Replacements in a nanobody against a glyoxalase-domain protein

A glutamate on one of the target's helices sat against the starting nanobody's CDR2 loop, accepting hydrogen bonds from both side chains and backbone. It belonged to a largely acidic site on a glyoxalase/fosfomycin resistance/dioxygenase domain-containing protein from Gammaproteobacteria. All structures and binding effects described here were computed, and none was measured in a laboratory.

Target sequence: MSDWEAVPVLAALDLNELVDFYTNKLGFHCDNIVPNEYAIISRGEAEIHFWACNDQYIAEHTSCYIFVKEIQSVFQELQAQTEVSPLTETSWGMLEFHLIDPSGNLLKFGQPV

Starting nanobody: QVQLVESGGALVQPGGSLRLSCAASGFTFSFSNMRWYRQAPGKEREWVAGITGYKGSRSYEDSVKGRFTISRDDARNTVYLQMNSLKPEDTAVYYCAKLDLSDESYGAYYWGQGTQVTVSS

Numbering ran sequentially along each chain, without an antibody scheme. Each trial was made from, and compared with, the best design so far, called the template.

Trial 1 made the replacement S57T in CDR2, where the serine hydrogen-bonded to target D14 and E17. Predicted binding stayed about where it was, and the template was unchanged. The threonine kept the bond to E17 and still rested against D14, though without a hydrogen bond, while binder L101 gained contact with target L99. Keeping a small hydroxyl side chain probably made the exchange tolerable.

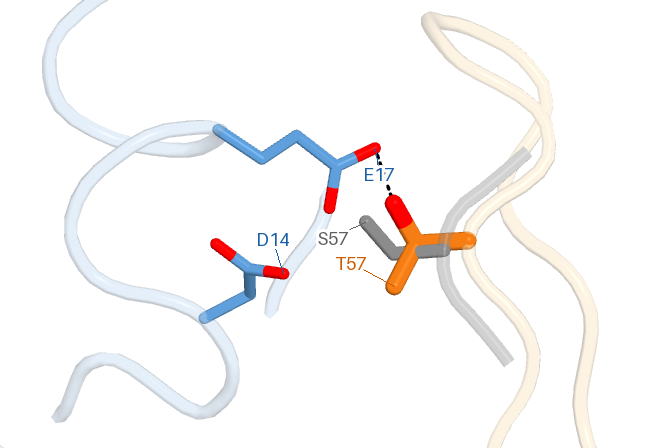
S57T beside target D14 and E17, with the old side chain in gray, the new one in orange and target residues in blue. Each close-up shows one of several predicted models, with close polar atoms joined by dashes; the text goes by what most predictions agree on, which may be fewer bonds.

Trial 2 made R35Y in CDR1, replacing an arginine that formed a salt bridge with target E60. The computed verdict was an improved binder, and it became the template. The tyrosine lay against target Q56. Its broad ring may have suited this spot better than a flexible charged chain, since an exposed salt bridge often contributes little.

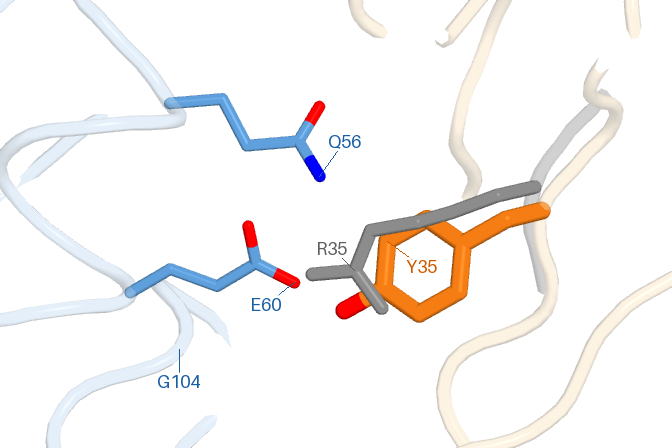
R35Y with target Q56, E60 and G104.

Trial 3 combined T52R and Y54R in CDR2. The threonine had hydrogen-bonded to target E17 and touched P102, while the tyrosine had bonded to target D20 and leaned on F21 and K25. The pair seemed to hurt predicted binding badly and was dropped. No reliable bound arrangement emerged. Positive charge near acidic residues apparently could not substitute for the original shapes, though the two effects could not be separated.

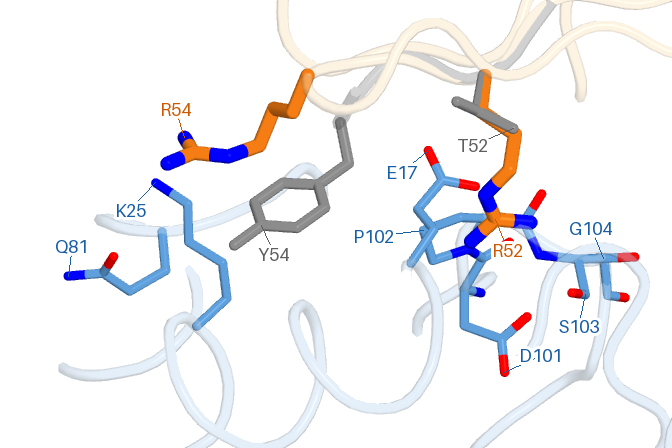
T52R and Y54R laid onto the earlier design's pose, near target E17, K25 and P102.

Trial 4 made Y109M in CDR3, where the tyrosine hydrogen-bonded to target E60. The variant was expected to bind far less avidly than the template and was set aside. It could not be placed on the target with confidence. Methionine has neither a ring nor a hydroxyl to offer a carboxylate, which may explain the loss.

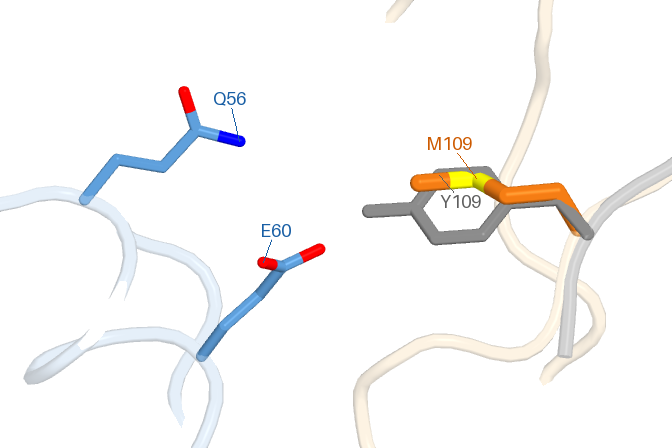
Y109M laid onto the earlier design's pose, with target Q56 and E60.

Trial 5 made S32Y in CDR1, replacing a serine that hydrogen-bonded to target E83. Predicted affinity decreased sharply relative to the template, so the serine stayed. The variant's position was too uncertain to assign contacts. Tyrosine carries its hydroxyl much farther from the backbone, and probably could not fit where serine made its bond.

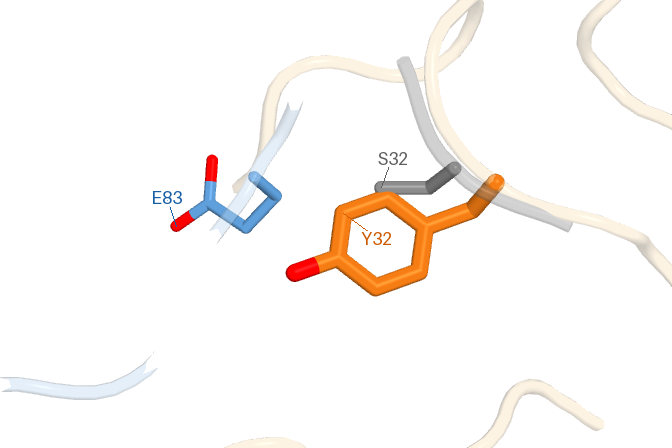
S32Y beside target E83.

Trial 6 paired Y35L in CDR1 with S57N in CDR2. The tyrosine had rested on target Q56, and the serine had bonded to target D14 and E17. The modelled interface was plausibly much less stable, and neither replacement was kept. No dependable complex was obtained. Loss of the ring, altered hydrogen-bond geometry at position 57, or both could have been responsible.

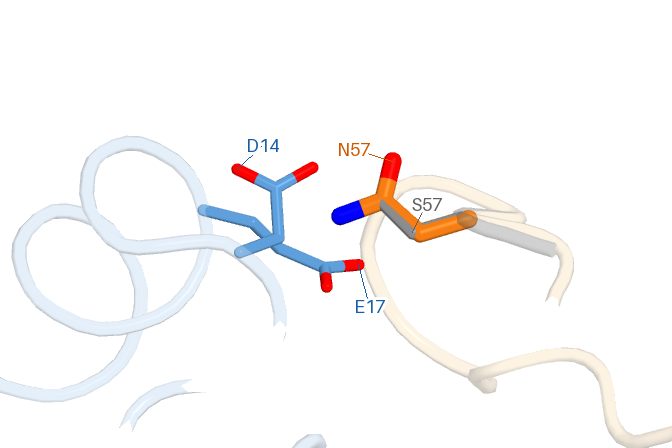
S57N laid onto the earlier design's pose, with target D14 and E17.

Trial 7 made T52N and Y54V, changing the threonine that met target E17 and P102 and the tyrosine that met target D20, F21 and K25. With this pair, predicted binding got much worse, and the template stood. The variant had no convincing placement. Valine probably lacked the reach to cover the target helix, and asparagine may have imitated threonine poorly, but neither was tested alone.

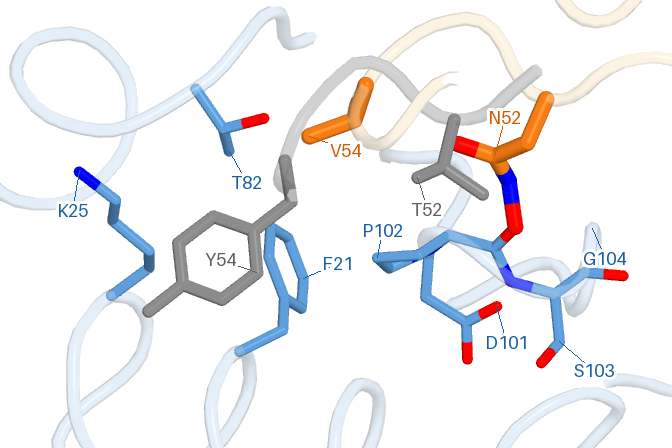
T52N and Y54V with target residues including F21, K25 and P102.

Trial 8 made L99R in CDR3, where the leucine lay against target I100. The computed verdict was a greatly improved binder, which became the template. The arginine preserved the contact with I100 and added a hydrogen bond to the backbone of target G104. Its aliphatic stem likely did the leucine's job while its charged tip reached a polar group that leucine could not use.

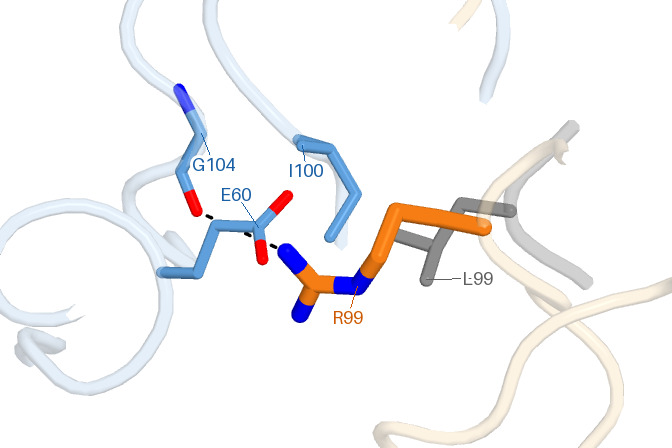
L99R with target E60, I100 and G104.

Trial 9 combined Y54D and R99Q. The tyrosine had engaged target D20, F21 and K25, and the arginine target I100 and G104. The changes seemed to hurt severely in the prediction and were discarded. No trustworthy contacts could be read. Aspartate would have put a negative charge near D20 while removing the ring, and glutamine is shorter than arginine and uncharged, so either could have contributed.

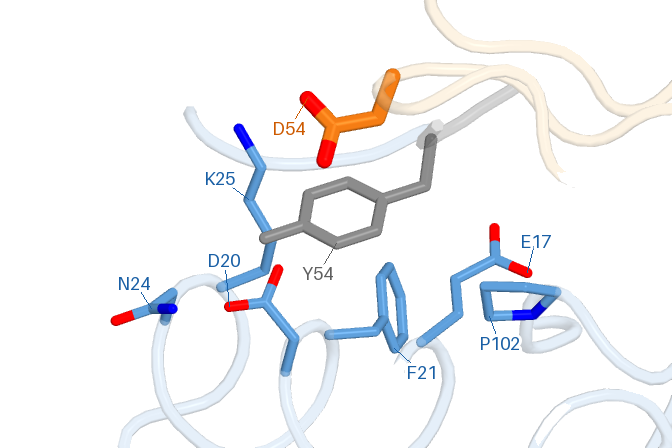
Y54D with target residues including D20, F21 and K25.

Trial 10 made Y35A in CDR1 and L101Y in CDR3. In this template, binder Y35 hydrogen-bonded to target E60, and binder L101 nestled among target E83, S85, H98 and I100. The variant was expected to bind much less avidly and was not kept. The alanine made no lasting contact. The new tyrosine retained the backbone bond to H98 and added a bond to the backbone of I100, but no longer packed against S85 or H98. Losses at either position may have outweighed the added bond.

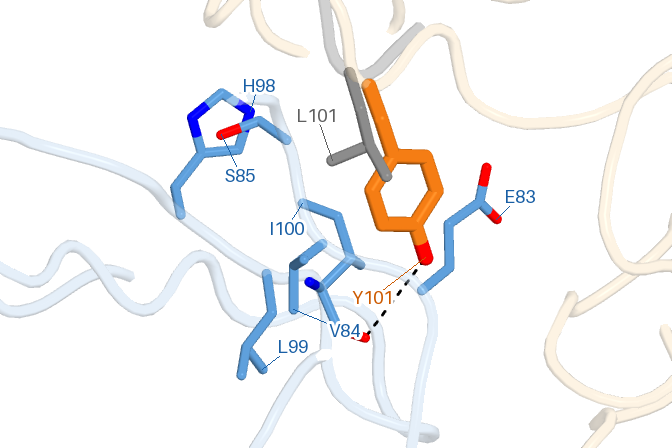
L101Y with target residues including E83, S85, H98 and I100.

Trial 11 made E104D and Y106L in CDR3. The glutamate had no consistent partner, and the tyrosine touched target L106. Predicted affinity increased over the template, and both replacements were carried forward. The aspartate lay against target H98 and formed a salt bridge with target K108, despite the like charge of target E96 nearby. The leucine met target H61 and L106. The smaller side chains may have let the loop settle closer, although this trial could not divide the credit.

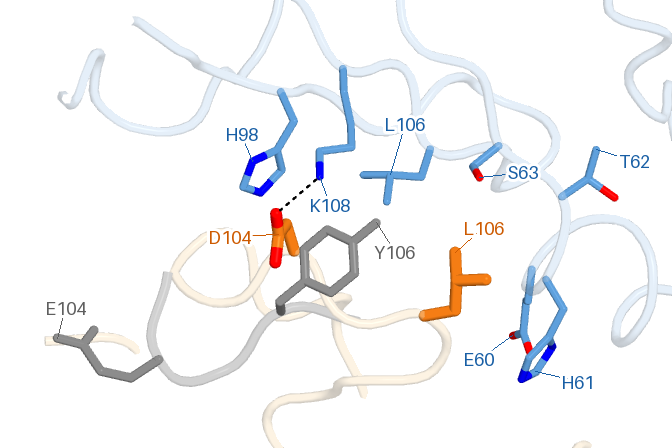
E104D and Y106L, with the old binder laid onto the new pose, near target H61, H98, L106 and K108.

Trial 12 made D104T, replacing the aspartate that touched target H98 and paired with K108. The modelled interface was plausibly less stable, so the aspartate stayed. The threonine only grazed target H98 and L106, and binder L101 lost contact with target V84. This suggested that the salt bridge and its associated packing were worth more than relief from any repulsion by target E96.

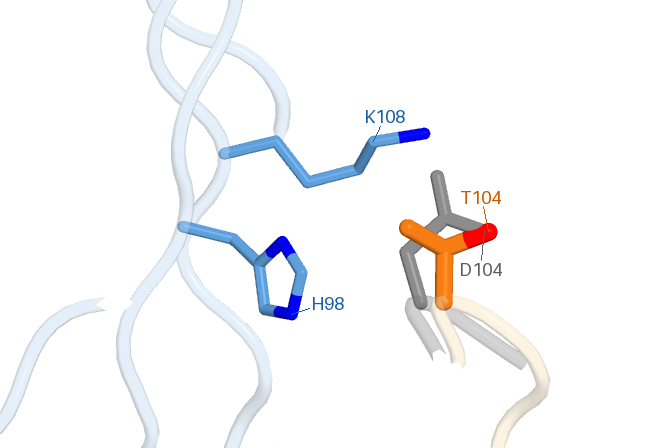
D104T with target H98 and K108.

Trial 13 made S57R at the serine that bonded to target D14 and E17. Here predicted binding got worse, and the template was retained. The arginine formed a salt bridge with E17 and a hydrogen bond to the backbone of target P102. However, binder T52 lost its hold on E17, and binder N33 stopped packing against P102. The long side chain apparently gained its contacts at its neighbours' expense.

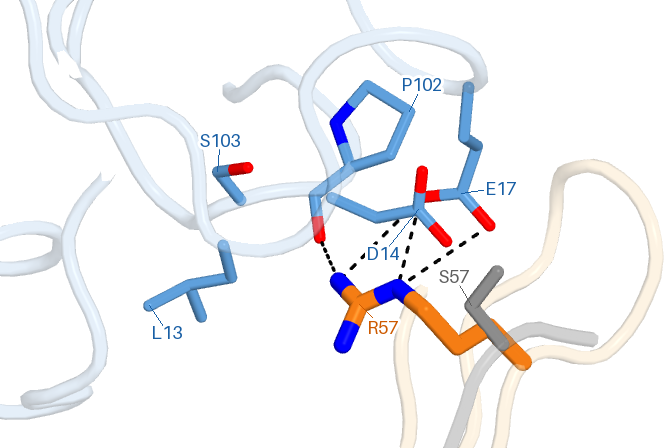
S57R with target residues including D14, E17 and P102.

Trial 14 made T52L, replacing the threonine that bonded to target E17 and touched P102. The computed verdict was a greatly impaired binder, which was dropped. The leucine touched only P102, and binder K55 also lost its packing and backbone bond to E17. A hydrogen bond gained between framework W47 and target Q56 did not compensate. The small, polar threonine probably helped seat this stretch of CDR2 on the glutamate.

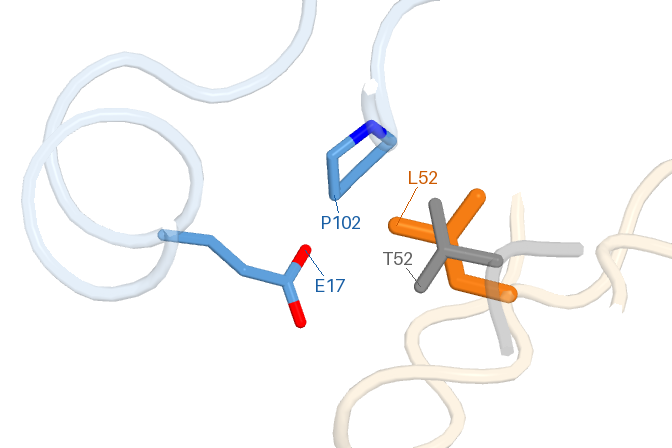
T52L with target E17 and P102.

Trial 15 combined K98D and R99Y in CDR3. The lysine had formed a salt bridge with target E83, and the arginine had reached target I100 and G104. The pair seemed to hurt predicted binding greatly and was not adopted. The bound arrangement was left uncertain. Aspartate may have repelled E83, and tyrosine may have missed the backbone of G104, but their shares were unknown.

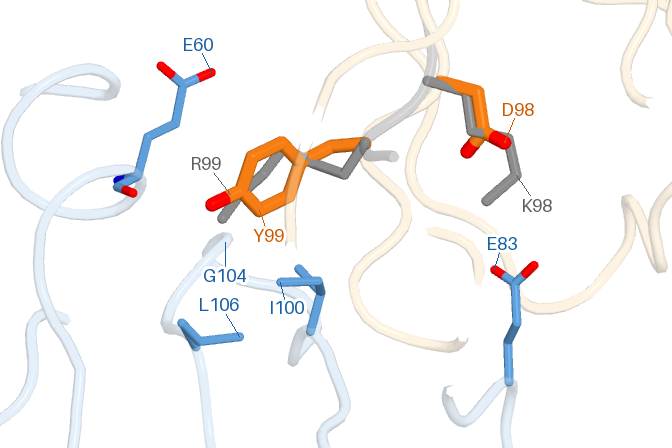
K98D and R99Y laid onto the earlier design's pose, near target E83, I100 and G104.

Trial 16 made Y109N, replacing the tyrosine that both bonded to and rested against target E60. The variant was expected to bind less avidly than the template, and the tyrosine stayed. The asparagine made no sustained contact with the target. Although it can donate hydrogen bonds, it was probably too short to reach the glutamate.

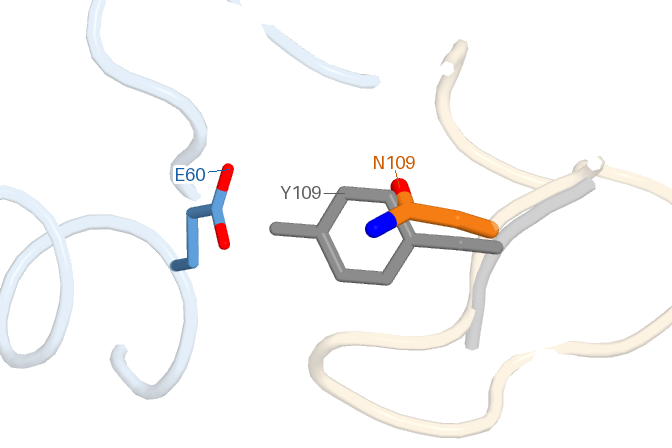
Y109N beside target E60.

The best design overall came from trial 11 and carried R35Y, L99R, E104D and Y106L. It was predicted to bind far better than the start, with a confidently modelled interface. In that complex, framework Y37 bonded to target E60 and binder Y35 had no steady contact, so the final contacts did not explain the earlier benefit of R35Y.

Final sequence: QVQLVESGGALVQPGGSLRLSCAASGFTFSFSNMYWYRQAPGKEREWVAGITGYKGSRSYEDSVKGRFTISRDDARNTVYLQMNSLKPEDTAVYYCAKRDLSDDSLGAYYWGQGTQVTVSS

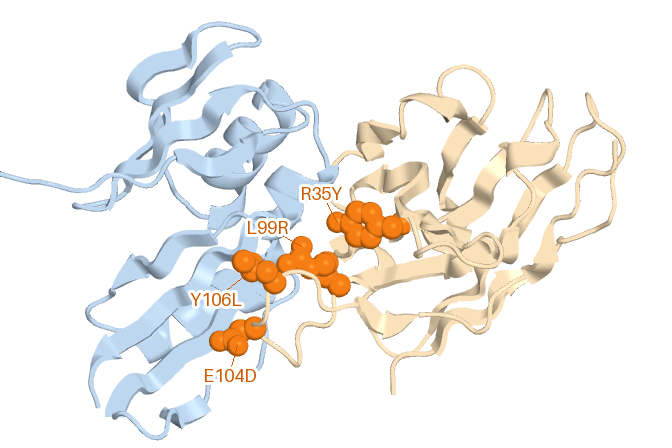
The whole final complex, with the target in pale blue, the binder in pale orange and side chains that differ from the start as orange spheres.

Against this target, the predictions favored small hydroxyl side chains around target E17: threonine at binder position 52, and serine or threonine at 57. They also favored serine at 32 for target E83, tyrosine over arginine at 35, and tyrosine at 109 to reach target E60. Elsewhere in CDR3, they preferred arginine at 99 to span target I100 and G104, and aspartate at 104 to pair with target K108. The best design also had Y54 against the target helix, K98 paired with target E83, and leucines at 101 and 106 for packing, although these positions were changed only in pairs. The predictions argued against bulky side chains at 32, 52 and 57, against giving up the tyrosine at 109, and against adding positive charge merely because the site was acidic.